# An antibody Fv against a bacterial helix-turn-helix transcriptional regulator

The surface this Fv covered in the models centred on a pair of β-strands and the turn between them, extending onto neighbouring loops and helices. This part of the target, a bacterial helix-turn-helix transcriptional regulator, presented basic and acidic side chains, exposed backbone and small nonpolar patches.

Target sequence: MVEKNPDLCDAFSPSELDFAAMRAKTAEVDGLAEVFKVLGDETRTKILYLLAHQPLCVCDLATILEMTLPAISHHLRLLKAMRLVKYVREGKMVYYSLDDDHIMNLIREAQEHLAEEA

Starting Fv: VH: QVQLQQSGPRLVRPSQTLSLTCAISGDSIKSSSVYWSWIRQSPSRGLEWLGRTFFSFQWWNDYAVSVKSRITVNPDTSRNQFTLQLNSVTPEDTALYYCARMSRLEEDSVVVFDYWGQGTLVTVSS VL: QSALTQPASVSGSPGQSITISCTGTSSDPGDYDIVSWYQQHPDKAPKVLLYEDTKRASGVSSRFSGSKSGNTASLTISGLQAEDQADYHCSSYLYGVGYVFGGGTKLTVL

This is the structural model for those sequences.
Amino acid sequence: MVEKNPDLCDAFSPSELDFAAMRAKTAEVDGLAEVFKVLGDETRTKILYLLAHQPLCVCDLATILEMTLPAISHHLRLLKAMRLVKYVREGKMVYYSLDDDHIMNLIREAQEHLAEEA
Amino acid sequence: QVQLQQSGPRLVRPSQTLSLTCAISGDSIKSSSVYWSWIRQSPSRGLEWLGRTFFSFQWWNDYAVSVKSRITVNPDTSRNQFTLQLNSVTPEDTALYYCARMSRLEEDSVVVFDYWGQGTLVTVSS
Amino acid sequence: QSALTQPASVSGSPGQSITISCTGTSSDPGDYDIVSWYQQHPDKAPKVLLYEDTKRASGVSSRFSGSKSGNTASLTISGLQAEDQADYHCSSYLYGVGYVFGGGTKLTVL
């Protein structure tokens, strides 16, 4: 006699759910995982958090985070590709800022969740 | 089509606060990647950038080091305008004051002063 | 004391070329990289002429050109015309200071 695995269905009868409609809903989040992959880095999260407090140039970020200019620039390029940050040029300086408030809201919700754990 | 219209008193006594207003038409004060500045011009110092306000996720200010302790630039989103307050003025603050928009002229270009108000000559004297 | 030095005045005759210099006073190379130029007619606000040392703003005549060598930016006006008589200002951004302008150059067309 094979023991049941509690993580598996032991019935073959289809649910009354509309599986085709539910499957179609999954397309609504196509590409969303790439945003979370970019956010899943300690340095990039810190960059976003700093930029939520004020616009900063690459030199400022490198100094605050104690990293090299090329390393910071690499992270900023990734964040820009996902449209999480934007920049402006003021003379020879390049200042970065958050692209919109959605990313800050996401970070805030994650912070609140983390702080609720004992 | 972007126009900046200035208003405010033209005579201010020493030690008082200089206040000017700049009304914006043809653009929004909350426009992305746009900055709203005050500049003044005098024979002795030429053009002098004083400071700016801008919206990027929230409101920010940048002030010139020379006036940082005395200046405030405030946005007013409901009226689509911004103001200059310069405290504790002296006769050396007598100048032609301009408001100006700062933006880029093309994608990824440097920020420049692309639209200016008409200018307001403010005299500081007893 | 301006961080950018311009001659107080220059003059030229119609059809000639003139050059206006803008020199940074700092000893650090590159402090005055990326210069913009503004034209200001009497009793009018300045108007952007060049940006990023050499690029012309929209609607600016190709008679206006810019160059940069070391710590000096230059504005050249060829085929000088009476309407070019104006004040010319250079500008840059200095980290830790903000935007700065040169003292301005009055161009007289003789």

Nothing here was measured: the structures were computed, and every outcome was inferred from them. Residues are numbered sequentially along each chain, not by an antibody scheme. Each step modified the incumbent, the best design so far, and was judged against it.

## 1. Heavy Arg104→Phe

Heavy Arg104→Phe was predicted to impair binding severely, and the starting design remained the incumbent. The arginine, in CDR-H3, had only grazed target Tyr87. The variant could not be placed reliably on the target, which the loss of so faint a contact does not explain. A rigid, bulky ring may have disturbed the loop's shape.

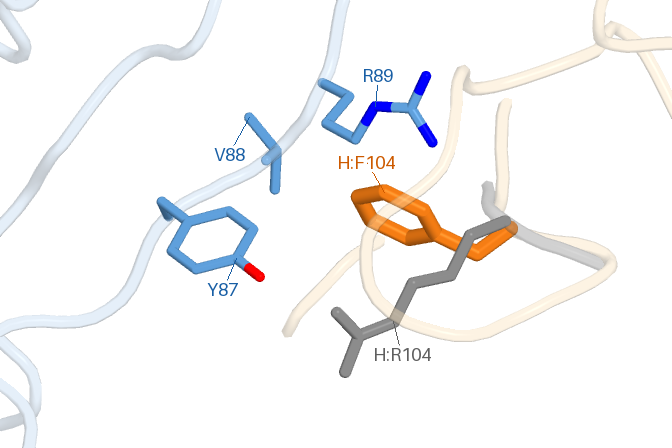
Heavy Arg104→Phe laid onto the incumbent's pose, with the old side chain gray, the new one orange, and target Tyr87, Val88 and Arg89 blue. Dashes in these pictures mark polar contacts in a single prediction; the text goes by what most predictions agree on, which may be fewer bonds.

## 2. Heavy Val110→Ile and light Glu52→Ile

With heavy Val110→Ile and light Glu52→Ile, predicted affinity was far lower, and neither was kept. The CDR-H3 valine had rested against target Arg89 and Gly91, while the CDR-L2 glutamate formed a salt bridge with that same arginine. No dependable model of the new complex emerged. Removing the arginine's charge partner is a plausible cause, although crowding by the larger heavy-chain residue could also have contributed.

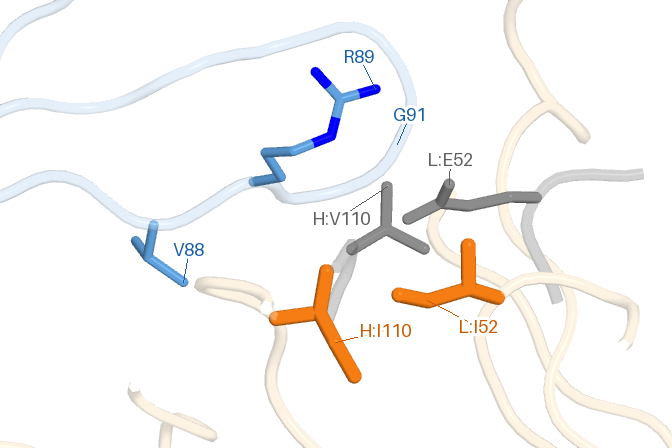
Heavy Val110→Ile and light Glu52→Ile, with target Val88, Arg89 and Gly91.

## 3. Heavy Tyr35→Phe and heavy Ser56→Asn

Together, heavy Tyr35→Phe and Ser56→Asn were predicted to improve binding, and both entered the incumbent. Without its hydroxyl, the CDR-H1 ring settled against target Val88, which it had previously only brushed. In CDR-H2, the serine had skimmed target Lys86, Ser97 and Leu98, whereas the longer asparagine hydrogen-bonded to the Leu98 backbone. Heavy Val110 also gained contact with target Glu90. Either the nonpolar fit or the new hydrogen bond could account for the gain.

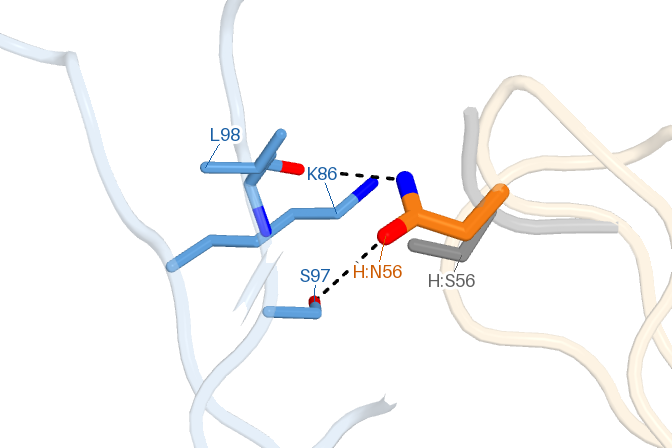
Heavy Ser56→Asn, with target Lys86, Ser97 and Leu98.

## 4. Light Tyr95→Lys

Light Tyr95→Lys left predicted affinity about the same, so the tyrosine stayed. Its ring, in CDR-L3, lay against target Cys57, Asp60 and Met93, with a hydrogen bond to Asp60. Lysine retained the Met93 contact and formed a salt bridge with Asp60, perhaps making up in charge attraction what it lost in packing.

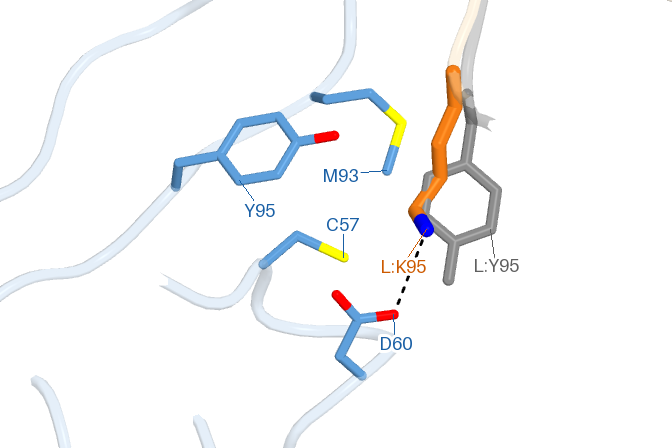
Light Tyr95→Lys, with target Cys57, Asp60, Met93 and Tyr95.

## 5. Heavy Ser32→Asp and light Tyr32→Asp

The pairing of heavy Ser32→Asp with light Tyr32→Asp was expected to help and was carried forward. In CDR-H1, a hydrogen bond to target Lys86 became a salt bridge. In CDR-L1, aspartate came just within reach of target Lys92, where tyrosine had made no lasting contact.

Heavy Val110 and Val111 lost their packing against target Glu90, and a backbone hydrogen bond between light Gly30 and target Lys92 disappeared. Placing acids near the lysines apparently outweighed these losses, though neither substitution was tested alone.

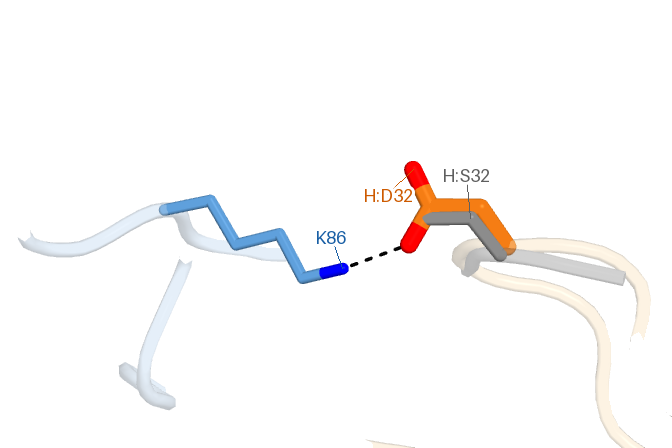
Heavy Ser32→Asp, with target Lys86.

## 6. Heavy Ser109→Arg and light Ile34→Val

Heavy Ser109→Arg with light Ile34→Val was predicted to be very harmful, and the incumbent stood. The CDR-H3 serine had sat at the fringe of target Arg89, and the CDR-L1 isoleucine had covered target Gly91 and Lys92. The variant's binding mode was too uncertain to interpret. A new arginine near the target's own could have brought both repulsion and crowding, but this step could not separate the substitutions.

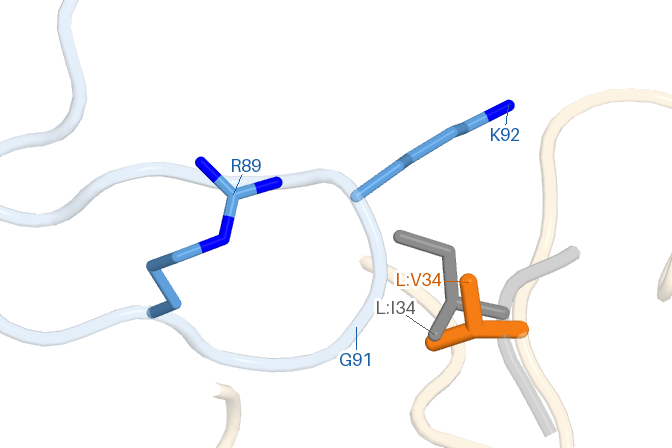
Light Ile34→Val, with target Arg89, Gly91 and Lys92.

## 7. Heavy Trp60→Phe

Heavy Trp60→Phe gave higher predicted affinity and joined the incumbent. The smaller CDR-H2 ring lay against the same target residues as before: His53, Gln54 and Pro55. Nearby, heavy Gln58 gained a hydrogen bond to the backbone of target Ala52. Phenylalanine may have supplied enough aromatic surface while letting the loop sit more snugly.

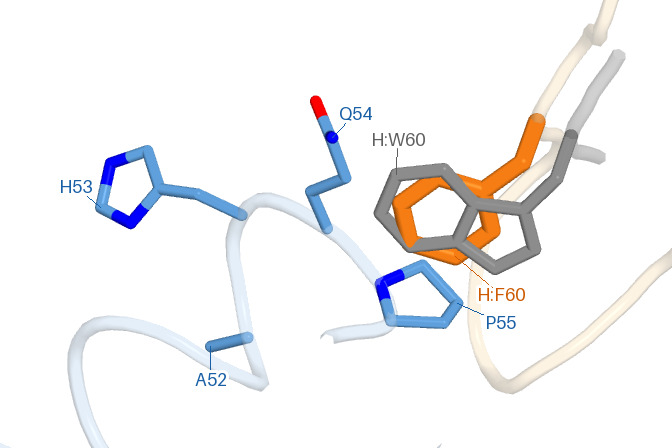
Heavy Trp60→Phe, with target Ala52, His53, Gln54 and Pro55.

## 8. Heavy Ser33→Asn and heavy Asn56→His

Combining heavy Ser33→Asn and Asn56→His was expected to hurt, and both were dropped. In CDR-H1, the serine's glancing contacts with target Lys86 and Val88 gave way to firmer asparagine contact with Val88, but heavy Phe35 lost its hold on that valine. Histidine merely brushed target Lys86 and Ser97, without the hydrogen bond to the Leu98 backbone. The pair thus undid the direct contacts gained in step 3, which probably explains the decline.

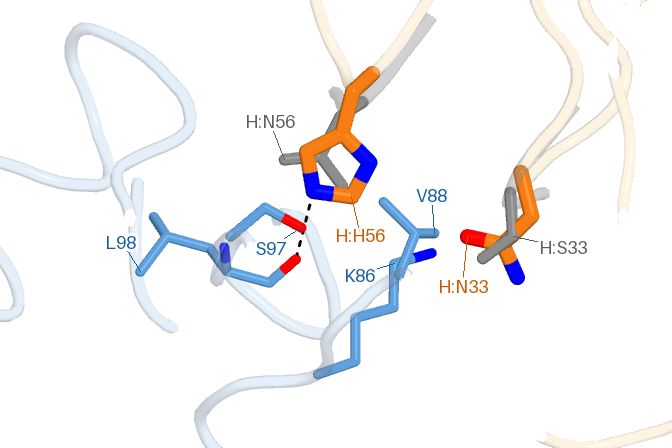
Heavy Ser33→Asn and Asn56→His, with target Lys86, Val88, Ser97 and Leu98.

## 9. Heavy Asp32→Tyr and heavy Val110→Gln

After heavy Asp32→Tyr and Val110→Gln, predicted affinity was much lower, leaving the incumbent unchanged. Tyrosine could not reproduce the aspartate's salt bridge to target Lys86, and glutamine put a longer, polar side chain where valine had fitted against target Arg89 and Gly91. Either might have been costly, but the variant had no trustworthy placement from which to judge.

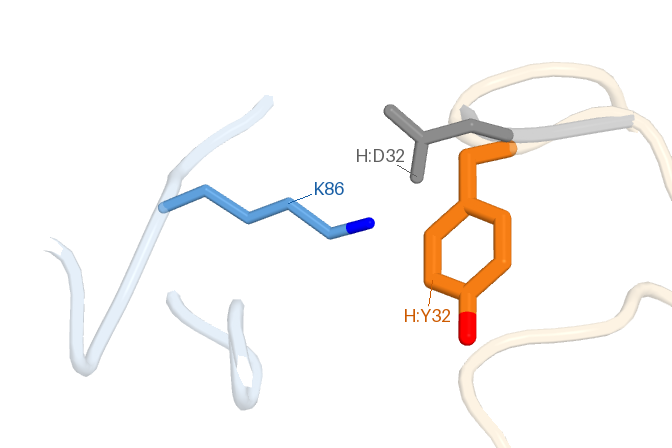
Heavy Asp32→Tyr laid onto the incumbent's pose, with target Lys86.

## 10. Heavy Arg52→His and heavy Gln58→Tyr

Heavy Arg52→His and Gln58→Tyr, both in CDR-H2, were predicted to impair binding and were set aside. Histidine, shorter and mostly neutral, scarcely reached target Glu90, the arginine's salt-bridge partner. Tyrosine gave up the hydrogen bond to the target Ala52 backbone for marginal contact with Ala52 and Arg108. Heavy Phe35 shifted from target Val88 to Glu90, and heavy Asn56 gained a hydrogen bond to target Lys86, seemingly too little compensation.

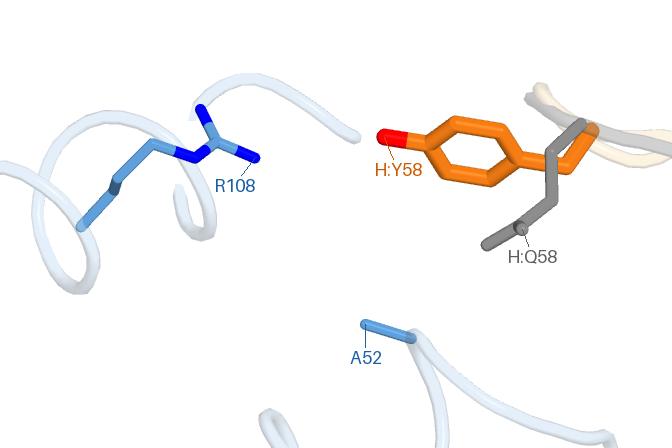
Heavy Gln58→Tyr, with target Ala52 and Arg108.

## 11. Heavy Arg104→Ser

Heavy Arg104→Ser was predicted to be harmless but no better, so arginine was retained. Serine made no persistent contact with the target, giving up the faint touch on Tyr87. This suggests that the penalty in step 1 came from introducing phenylalanine, since the arginine's charge and reach appeared dispensable.

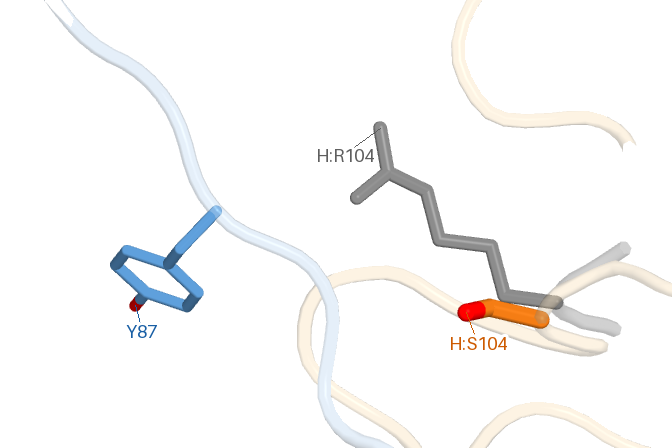
Heavy Arg104→Ser, with target Tyr87.

## 12. Light Ile34→Val

On its own, light Ile34→Val made little difference to predicted affinity and was not adopted. The shorter side chain still met target Gly91 but no longer Lys92. Meanwhile, light Asp32 formed a salt bridge with that lysine, and heavy Val110 regained contact with target Glu90. This tolerance points to heavy Ser109→Arg as the likelier source of trouble in step 6, although the incumbent had since changed at heavy position 60.

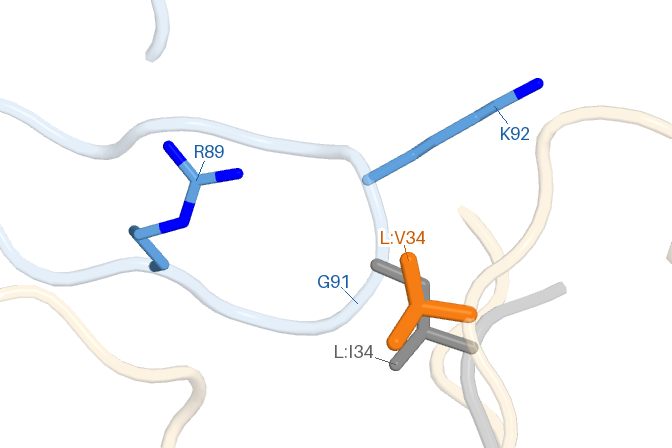
Light Ile34→Val, with target Arg89, Gly91 and Lys92.

## 13. Heavy Arg52→Tyr and heavy Gln58→Trp

Heavy Arg52→Tyr plus Gln58→Trp was expected to hurt badly, and the incumbent held. Tyrosine lay against target Glu90 and hydrogen-bonded to it, but offered no countercharge. Tryptophan only skimmed target Ala52, losing the bond to its backbone. Heavy Asn56 again bonded to target Lys86. As in step 10, rings seemed poor replacements for these flexible polar side chains, though each position's share remained unresolved.

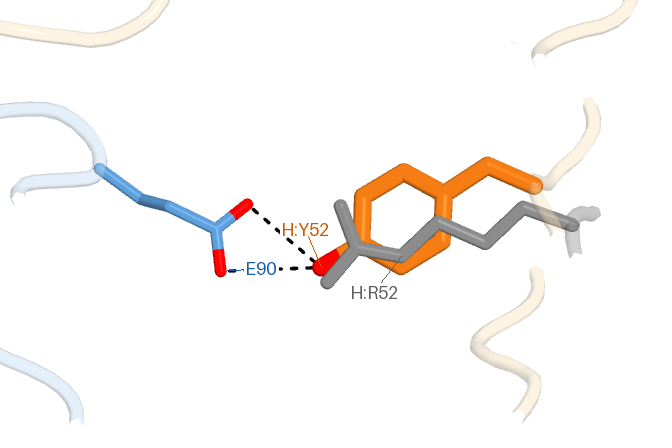
Heavy Arg52→Tyr, with target Glu90.

## 14. Light Asp32→Tyr and light Ile34→Arg

Light Asp32→Tyr and Ile34→Arg lowered predicted affinity sharply and were discarded. The restored tyrosine lost the aspartate's slight contact with target Lys92. Arginine kept the isoleucine's contact with target Gly91 but left Lys92 for Arg89, bringing like charges together. The salt bridge from light Glu52 to target Arg89 also disappeared. Disrupted charge pairing there is a likely explanation, possibly compounded by removing the acid.

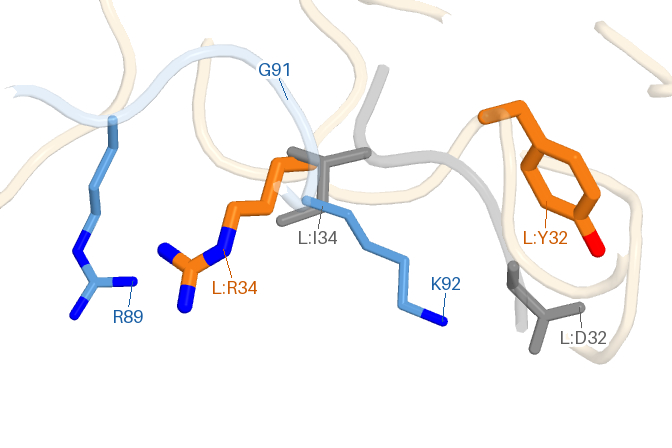
Light Asp32→Tyr and Ile34→Arg, with target Arg89, Gly91 and Lys92.

## 15. Light Tyr93→His and light Tyr95→Leu

In CDR-L3, light Tyr93→His with Tyr95→Leu was predicted to be harmful, so both tyrosines stayed. Light Tyr93 had nestled against target Glu90, Met93 and Tyr95, hydrogen-bonding to the last. Histidine engaged only Glu90, including a bond to its backbone. Leucine preserved contact with target Met93 but lost Cys57 and the hydrogen bond to Asp60. Although heavy Asp32 gained packing against target Lys86, the smaller side chains probably left too much of this patch uncovered.

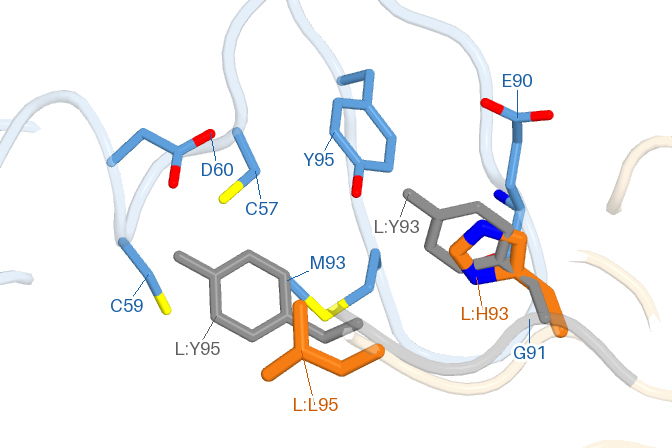
Light Tyr93→His and Tyr95→Leu, with target Cys57, Cys59, Asp60, Glu90, Gly91, Met93 and Tyr95.

## 16. Heavy Arg104→Ile and light Glu52→Thr

For heavy Arg104→Ile with light Glu52→Thr, predicted affinity was far lower, and neither went forward. Threonine lost the salt bridge to target Arg89 and found no stable replacement. Isoleucine leaned on target Val88, whereas arginine had grazed Tyr87, and heavy Phe35 lost its Val88 contact.

CDR-H3 also changed its grip: heavy Asp108 lost its hydrogen bonds to target Tyr87 and Arg89, while heavy Ser109 met Tyr87 and paired backbone to backbone with Arg89. Both the rearrangement and the missing acid may have mattered, echoing steps 1 and 2.

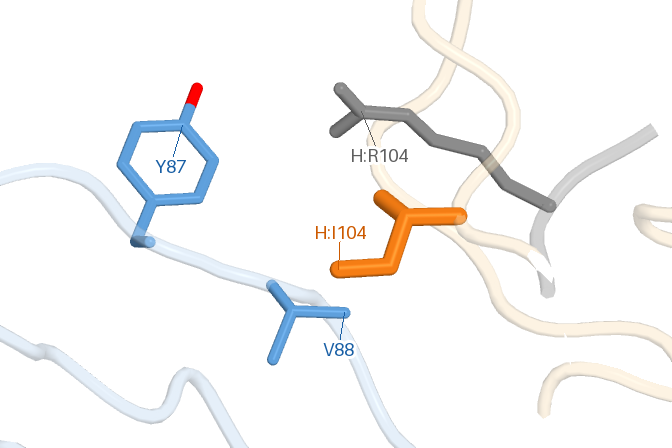
Heavy Arg104→Ile, with target Tyr87 and Val88.

## 17. Light Ile34→Thr and light Tyr99→Arg

Light Ile34→Thr and Tyr99→Arg were predicted to impair binding greatly and were not kept. Threonine retained target Gly91 but lost Lys92, much as the tolerated valine had. In CDR-L3, arginine replaced the tyrosine's packing and hydrogen bond to target Glu90 with a salt bridge. Because heavy Arg52 already paired with that glutamate, another positive charge may have been a poor exchange for the ring. A cost from threonine's polarity could not be excluded.

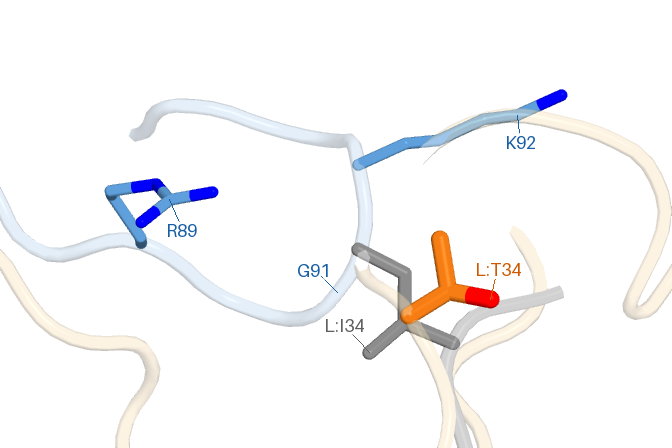
Light Ile34→Thr, with target Arg89, Gly91 and Lys92.

## The final incumbent

The design from step 7 ranked best overall, with much higher predicted affinity than the start and a confidently modelled interface. It carried heavy Ser32→Asp, Tyr35→Phe, Ser56→Asn and Trp60→Phe, together with light Tyr32→Asp.

Final Fv: VH: QVQLQQSGPRLVRPSQTLSLTCAISGDSIKSDSVFWSWIRQSPSRGLEWLGRTFFNFQWFNDYAVSVKSRITVNPDTSRNQFTLQLNSVTPEDTALYYCARMSRLEEDSVVVFDYWGQGTLVTVSS VL: QSALTQPASVSGSPGQSITISCTGTSSDPGDDDIVSWYQQHPDKAPKVLLYEDTKRASGVSSRFSGSKSGNTASLTISGLQAEDQADYHCSSYLYGVGYVFGGGTKLTVL

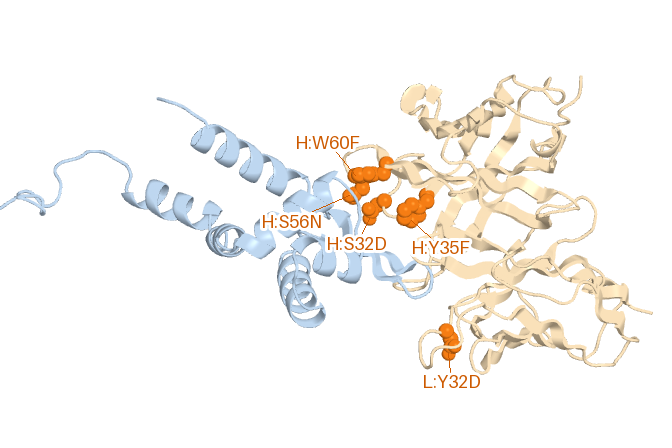
The whole final complex, with the target pale blue, the Fv pale orange and side chains that differ from the start as orange spheres.

## What this target wants from a binder

The predictions favored matching the charges along the target's strands and turn. Heavy Asp32 paired with target Lys86, light Glu52 with target Arg89, and heavy Arg52 with target Glu90. Light Asp31 and Asp33 engaged target Lys92, with light Asp32 nearby. Hydrogen bonds complemented these pairs: heavy Asp108 and the Val111 backbone held the target strand bearing Tyr87 and Arg89, while heavy Asn56 and Gln58 reached the target backbone at Leu98 and Ala52.

For packing, the favored design used phenylalanine at heavy 35 against target Val88, at heavy 54 and 60 around target Pro55, and at heavy 57 along target Leu98 to Asp101. Compact aliphatic residues, heavy Val110 and light Ile34 or Val34, covered target Gly91. Light Tyr93 and Tyr99 combined ring surface with hydrogen bonding around target Glu90 and Tyr95. Light 95 accepted tyrosine or lysine opposite target Asp60, and heavy 104 accepted arginine or serine.

The predictions disfavored adding positive charge near target Arg89, removing the established salt bridges, replacing the polar CDR-H2 contacts with rings, and exchanging light Tyr99 for arginine. These warnings rest on paired substitutions, so blame for any single residue remains an inference. The most direct warning was against a bulky hydrophobic ring at heavy 104, where phenylalanine alone was predicted to be very harmful.